Target, a bacterial class D sortase: MKENIVFEIPSLGIKVPVLEGTDAKALQVSAGHFEGTGSLGHGNYCIAGHNSTIYAEIFNELDQIQIGDEMYLFDTDEKRTKYTYVVTEYKTVKPSDTWVLNDFGDDRLTVISCTDDGEYRQVVVGMLK

Starting binder, a 73-residue minibinder: MSEKVRDVRDFLDEEGVYSEEVLEEFFDQLDRKGIEFTDKSLEAIREDSEDLKDDSERAKNYLKNVIKFAGDL

Predicted structure:
Amino acid sequence: MKENIVFEIPSLGIKVPVLEGTDAKALQVSAGHFEGTGSLGHGNYCIAGHNSTIYAEIFNELDQIQIGDEMYLFDTDEKRTKYTYVVTEYKTVKPSDTWVLNDFGDDRLTVISCTDDGEYRQVVVGMLK
Amino acid sequence: MSEKVRDVRDFLDEEGVYSEEVLEEFFDQLDRKGIEFTDKSLEAIREDSEDLKDDSERAKNYLKNVIKFAGDL
Repeated sequence: MKENIVFEIPSLGIKVPVLEGTDAKALQVSAGHFEGTGSLGHGNYCIAGHNSTIYAEIFNELDQIQIGDEMYLFDTDEKRTKYTYVVTEYKTVKPSDTWVLNDFGDDRLTVISCTDDGEYRQVVVGMLK
Repeated sequence: MSEKVRDVRDFLDEEGVYSEEVLEEFFDQLDRKGIEFTDKSLEAIREDSEDLKDDSERAKNYLKNVIKFAGDL
């Protein structure tokens, strides 16, 4: 069990694996990491997951997130080092708003899901504690 | 392809941040997926690409991520 990264939002009961890459097969069963976006505890680590009853319902409760909630990332092979991010922002953006994936010069976790009709992206940002 | 899209494509080609193969794939995917960016979004892509000149690994992934985020996520 190597590079098994786990993402958690305890307040929402979310605990899911994170696979490297965002191809369709990865997103059917897990969250996926946008390749080249940050690393655990560094930069803008961006992950995606589905918000749909048709696919795995990984992020269905994401719209219940509250500012100040904690999100965790940890690598199960690294003696359980846990990175804690505190939610500072929740927003809905258009698919053309790709700037959310950019480097902002800080250490943040960006969590992305589609709305049910695919016309929007839900974006949660947490800052490294 | 709008006039702004052609301008951004020409800029990205001239800057040499991305390989020819990467640029061809990016614009091919835009066409195949029907992705339409606003002028502001295209300018942001241009500006972001400028910041990636010294980081070839991040540059390689940047356009792929743009396509994935804007397309069928």

The site on the target has a largely nonpolar patch that includes Phe34, Pro95, Val100, Leu101 and Ile112, with Arg121 alongside. The target stretch from Ser96 to Asp103 offers backbone and side-chain hydrogen bonds, and target Glu35 and Gly36 lie on a neighboring loop. The binder meets this surface mainly with helices 3 and 4.

Every structure and outcome here is a prediction, with no affinity measurement behind it. Each mutant is compared with its parent, the best design up to that point.

The first mutant combines D48L and N61Y. In the parent, Asp48 on helix 3 hydrogen-bonds to target Asn102, and Asn61 on helix 4 rests against target Glu35 and Gly36. This mutant should bind the target far less avidly than the parent. It has no reliable bound pose, so its contacts cannot be read. Leucine cannot make the aspartate's hydrogen bond, and tyrosine may crowd the target loop, but the two effects are not separable. Neither replacement is kept.

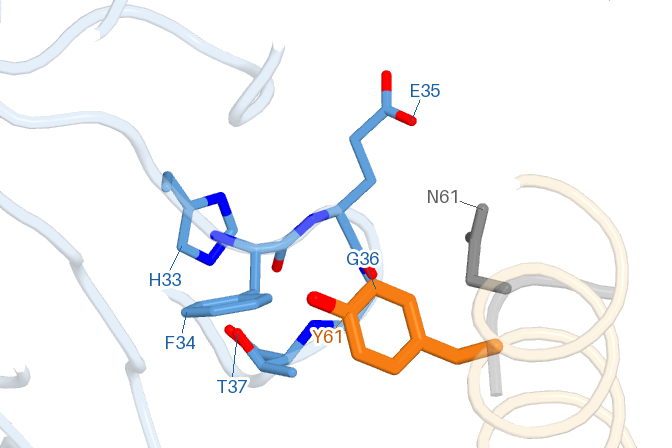
N61Y, with the mutant overlaid on the parent's pose, showing the old side chain in gray, the new one in orange, and target His33, Phe34, Glu35, Gly36 and Thr37 in blue. Throughout, dashed lines are the polar contacts of just the one model drawn; the text goes by what most predictions agree on, which may be fewer bonds.

R58M changes a helix 4 arginine that only grazes target Gly36 and Asp103. Swapping in R58M is predicted to leave the minibinder about as good a binder of the target. Methionine still brushes target Gly36, and the arginine probably contributes too little here to be missed. The parent stays.

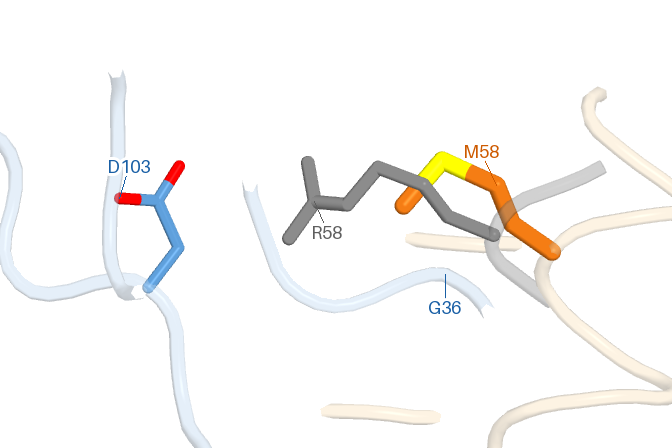
R58M beside target Gly36 and Asp103.

K64V and A70Y both fall on helix 4. Binder Lys64 forms a salt bridge with target Glu35, while Ala70 lies just within reach of target Pro95, Thr98 and Arg121. The pair is predicted to be strongly unfavorable for binding. No dependable complex emerges. The missing charge pair, a ring too large for the alanine's space, or both could be responsible, and the pair is dropped.

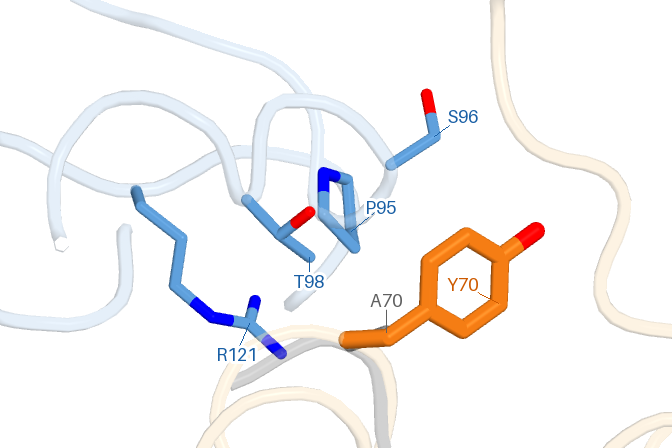
A70Y with target Pro95, Ser96, Thr98 and Arg121.

N65Q lengthens a helix 4 asparagine that lies against target Phe34 and hydrogen-bonds to the backbone of target Glu35. The takeaway for N65Q is that predicted binding deteriorates sharply. The mutant cannot be placed on the target with confidence. Since glutamine keeps the amide, the likely problem is reach: one more methylene could carry it past its backbone partner. Asn65 stays.

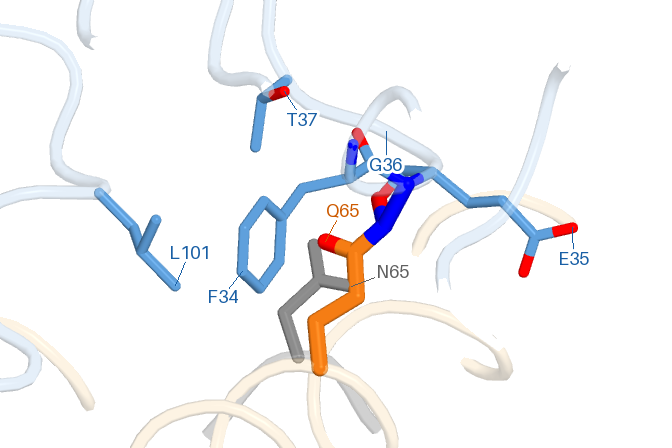
N65Q with target Phe34, Glu35, Gly36, Thr37 and Leu101.

F37L sits in the binder loop before helix 3, where phenylalanine touches target Ser96. The F37L mutant should bind the target far more avidly than the parent. Leu37 contacts both Ser96 and Thr98 of the target. Binder Thr38 now lies against target Ser96 and shares a backbone-to-backbone hydrogen bond with it, and binder Ser41 gains a bond to the backbone of target Thr98. The smaller side chain seems to let this segment settle closer. This mutant becomes the parent.

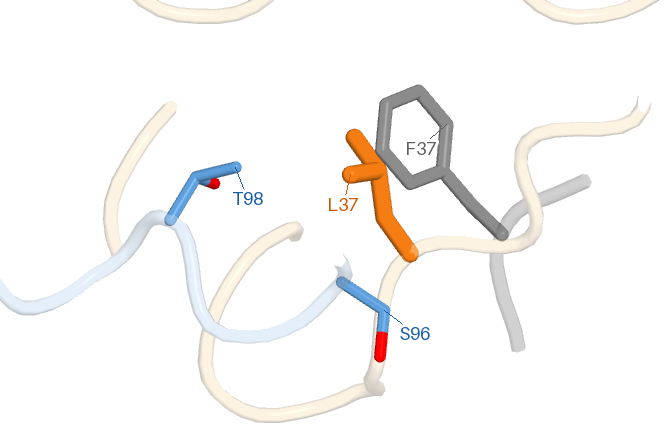
F37L with target Ser96 and Thr98.

N65L replaces the helix 4 asparagine that meets target Phe34 and the Glu35 backbone. Swapping in N65L is expected to leave a much weaker binder. No trustworthy pose results. Leucine is close to asparagine in size, but its side chain cannot hydrogen-bond. Together with N65Q, this suggests that the position needs both a polar group and a short reach. The parent is unchanged.

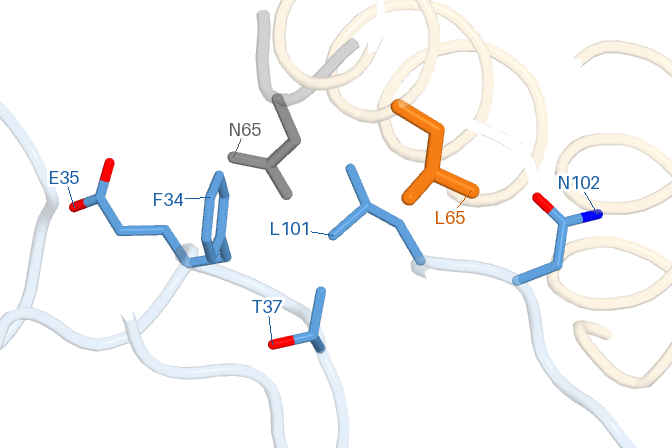
N65L overlaid on the parent's pose, with target Phe34, Glu35, Thr37, Leu101 and Asn102.

K40L alters a helix 3 lysine that leans on target Trp99. K40L is computed to be highly unfavorable for binding. Leucine still touches the tryptophan, but binder Leu37 leaves target Ser96, and binder Ala44 and Tyr62 lose hydrogen bonds to target Asn102. The local contact does not explain the drop. Possibly a positive charge suits a spot near the target's aromatic Trp99 and acidic Asp97, and helps position the helix. Lys40 stays.

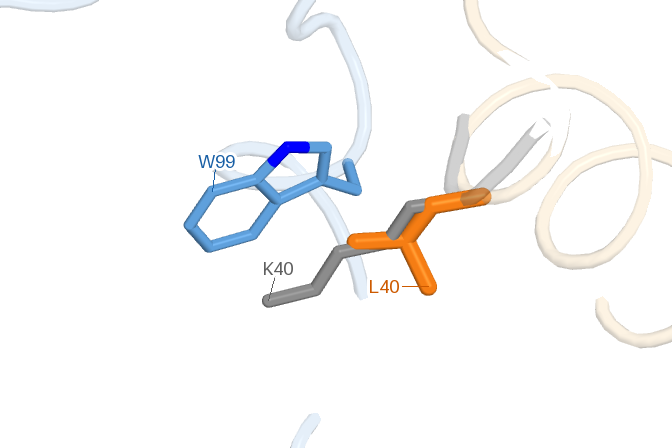
K40L beside target Trp99.

F69Q changes the binder's most extensively engaged side chain. From helix 4, Phe69 nestles among target Phe34, Pro95, Asp97, Thr98, Val100, Leu101, Ile112 and Arg121, and its backbone hydrogen-bonds to that arginine. The takeaway for F69Q is that modelled binding deteriorates greatly. Glutamine keeps the backbone bond but no longer reaches target Pro95, Asp97 or Val100. Binder Leu73 picks up target Phe34, while hydrogen bonds from binder Ser41 to target Thr98, and from binder Ala44 and Tyr62 to target Asn102, disappear. A slim polar amide is probably a poor filler for this mostly hydrophobic pocket. The parent stands.

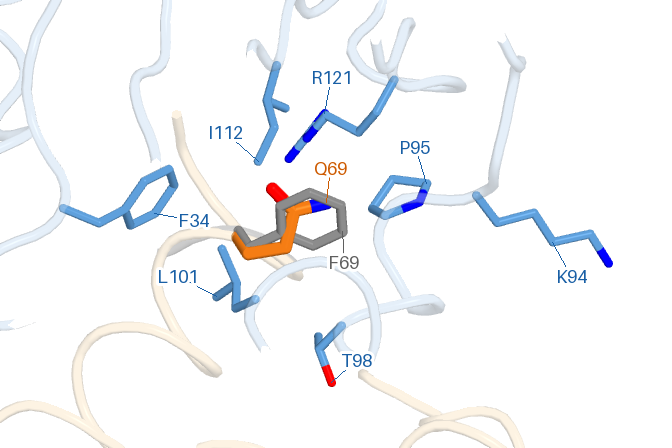
F69Q among target Phe34, Lys94, Pro95, Thr98, Leu101, Ile112 and Arg121.

K40E and F69M together replace the lysine on target Trp99 and the phenylalanine in the pocket. This mutant should bind much less avidly than the parent. Glu40 makes no lasting contact, and Met69 holds much of the pocket but misses target Phe34, Pro95 and Asp97. Binder Thr38 loses its backbone bond to target Ser96, and binder Ser41 loses its packing against target Thr98 and its bond to the target Trp99 backbone. Charge reversal and incomplete filling may both contribute. Neither is carried forward.

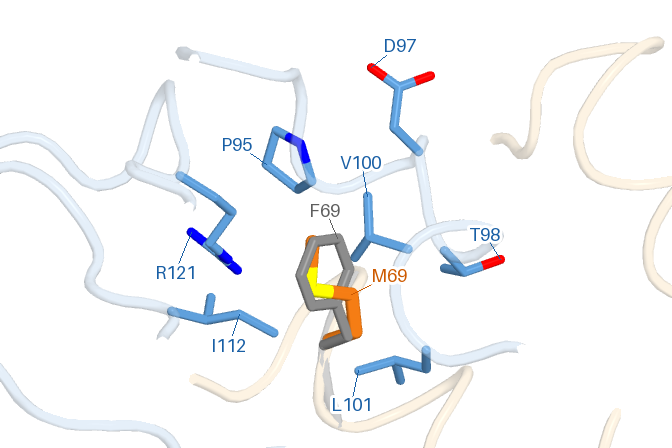
F69M among target Pro95, Asp97, Thr98, Val100, Leu101, Ile112 and Arg121.

K40E is next paired with R58L. In the parent, Lys40 rests on target Trp99 and Arg58 skims target Gly36. Swapping in both is predicted to leave a far weaker binder. Glu40 touches the tryptophan this time and Leu58 sits against the glycine, so the contacts offer no explanation. A carboxylate near target Asp97 may be repelled, which would fit the other mutants lacking Lys40, though R58L could share the blame. Both are dropped.

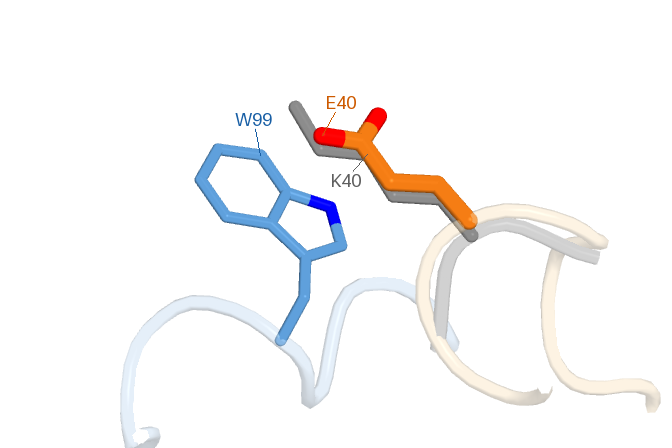
K40E beside target Trp99.

S41L replaces a helix 3 serine that hydrogen-bonds to the target backbone at Ser96, Thr98 and Trp99, and also bonds to and touches the target's Thr98 side chain. S41L is expected to be very unfavorable for binding. Leucine contacts only target Ser96, and binder Leu37 and Thr38 both come away from that residue, although binder Ala70 gains contact with target Pro95. Removing the hydroxyl erases the serine's bonding network, and the branched bulk probably pushes the adjacent loop away. Ser41 stays.

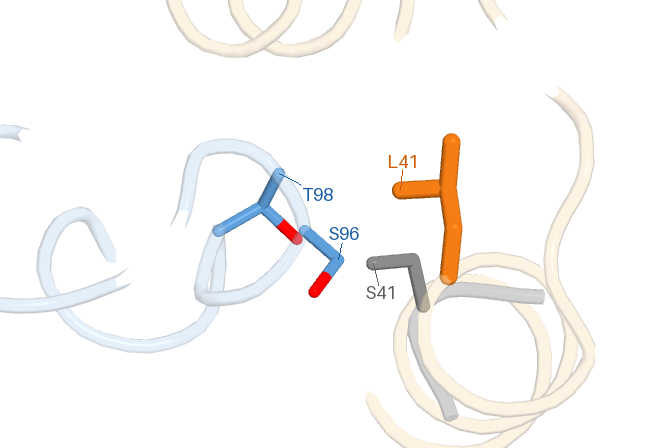
S41L with target Ser96 and Thr98, the parent overlaid on the mutant's pose.

D48E extends the helix 3 aspartate, which in this parent touches and hydrogen-bonds to target Asn102 and also bonds to the backbone of target Asp103. The takeaway for D48E is that predicted binding improves. Glutamate keeps the packing and the backbone bond but gives up the hydrogen bond to target Asn102. Binder Thr38 loses its backbone bond to target Ser96, and binder Ser41 and Ala44 stop packing against target Thr98 and Asn102, respectively. These losses do not account for the gain, though a longer side chain may span the gap more comfortably. D48E joins F37L in the parent.

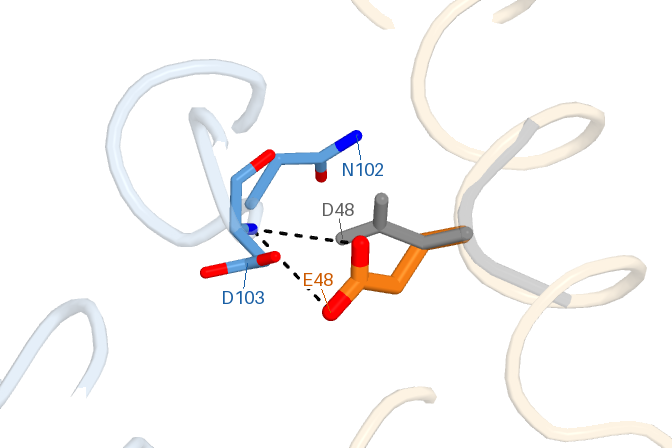
D48E with target Asn102 and Asp103.

S41M returns to the binder serine that hydrogen-bonds to target Ser96, Thr98 and Trp99. The S41M mutant should bind the target less avidly than the parent. Methionine lies against target Ser96 and Thr98 without bonding to either. Binder Lys40 gains a salt bridge to target Asp97, but binder Asp51 comes close to the like charge of target Asp103. Binder Leu37 leaves target Ser96, and binder Arg58 loses a bond to the target Gly36 backbone. As with leucine, nonpolar contact apparently cannot make up for the small hydroxyl. The parent is retained.

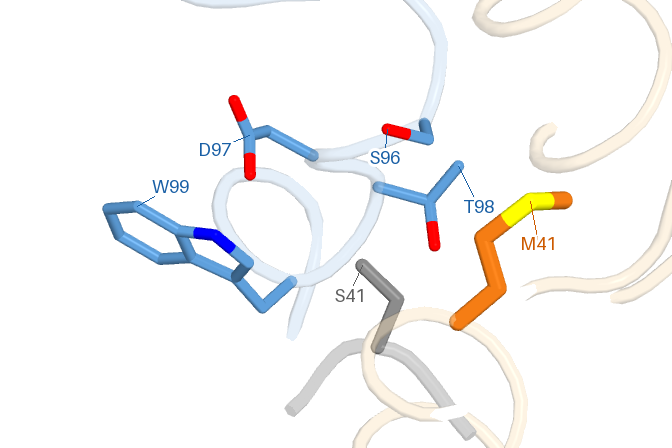
S41M with target Ser96, Asp97, Thr98 and Trp99.

K64N and F69H come together on helix 4. Lys64 has no persistent target contact in this parent, while Phe69 fills the pocket. Swapping in the pair is expected to leave a much weaker binder. No reliable pose is found. A smaller, more polar ring in the pocket is a plausible cause, in line with F69Q, but the share of K64N is unknown. Neither is kept.

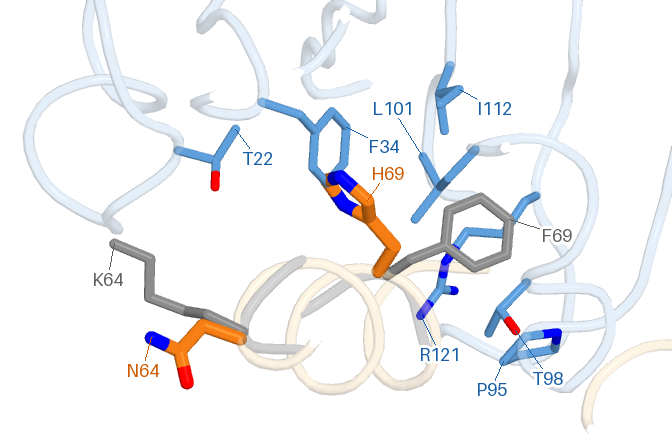
F69H and K64N overlaid on the parent's pose, with target Thr22, Phe34, Pro95, Thr98, Leu101, Ile112 and Arg121.

T38S and E48K change the binder loop and helix 3. Thr38 touches target Ser96, while Glu48 rests on target Asn102 and bonds to the backbone of target Asp103. The pair is predicted to be favorable for binding. Ser38 stays against target Ser96, restores the backbone-to-backbone bond, and adds hydrogen bonds to that residue's backbone and to target Asp97. Lys48 trades the glutamate's contacts for a salt bridge with target Asp103, and binder Leu37 loses touch with target Ser96. Shedding a methyl may free the hydroxyl to find partners, and lysine complements an acidic neighbor, but neither replacement can be credited alone. Both are carried forward.

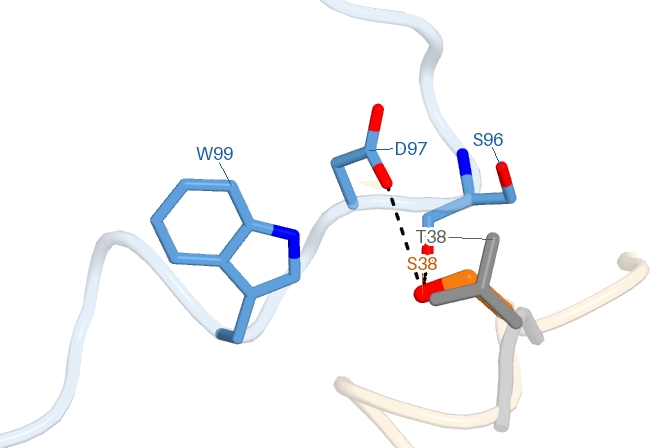
T38S with target Ser96, Asp97 and Trp99.

F69E puts a carboxylate in place of the ring that sits among target Phe34, Leu101, Ile112, Arg121 and their neighbors. The takeaway for F69E is that computed binding deteriorates severely. The mutant has no credible placement on the target. Burying a charge among nonpolar side chains probably costs more than pairing with target Arg121 could repay. Phe69 stays.

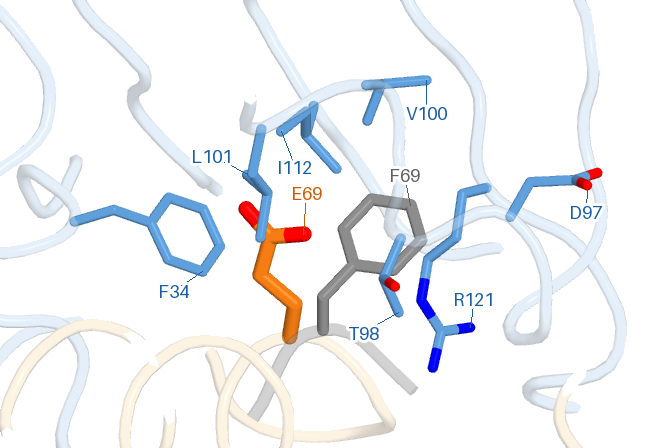
F69E overlaid on the parent's pose, with target Phe34, Asp97, Thr98, Val100, Leu101, Ile112 and Arg121.

The best design overall carries F37L, T38S and D48K relative to the start. It is predicted to bind far better than the starting binder, and its interface is modelled with confidence.

Final binder: MSEKVRDVRDFLDEEGVYSEEVLEEFFDQLDRKGIELSDKSLEAIREKSEDLKDDSERAKNYLKNVIKFAGDL

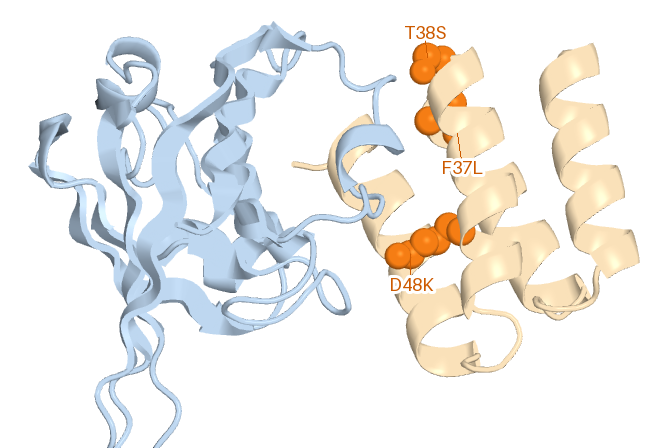
The whole final complex, with the target in pale blue, the binder in pale orange, and side chains that differ from the start as orange spheres.

Against this target, the predictions favor a nonpolar aromatic anchor at binder position 69, filling the pocket around target Phe34, Leu101 and Ile112. Glutamine and glutamate fare badly there, as do methionine and histidine in double mutants. Nearby, position 65 favors asparagine, whose short amide meets the target Glu35 backbone, over either glutamine or leucine. Binder Asn61 and Lys64 also engage target Glu35 but are changed only alongside other positions. Binder Tyr62, Val66, Lys68 and Leu73 add contacts whose importance is untested.

Along the target's Ser96 to Asp103 stretch, the predictions favor a close, hydrogen-bonded fit: leucine over phenylalanine at binder position 37, serine at 41 against the target backbone, and lysine at 40 on target Trp99. Serine at 38 and lysine at 48, facing target Asp97 and Asp103 respectively, are favored as a pair. The changes to avoid are polar or charged groups in the pocket, bulky nonpolar side chains where a small polar residue bonds to the target backbone, and loss of the lysine at binder position 40.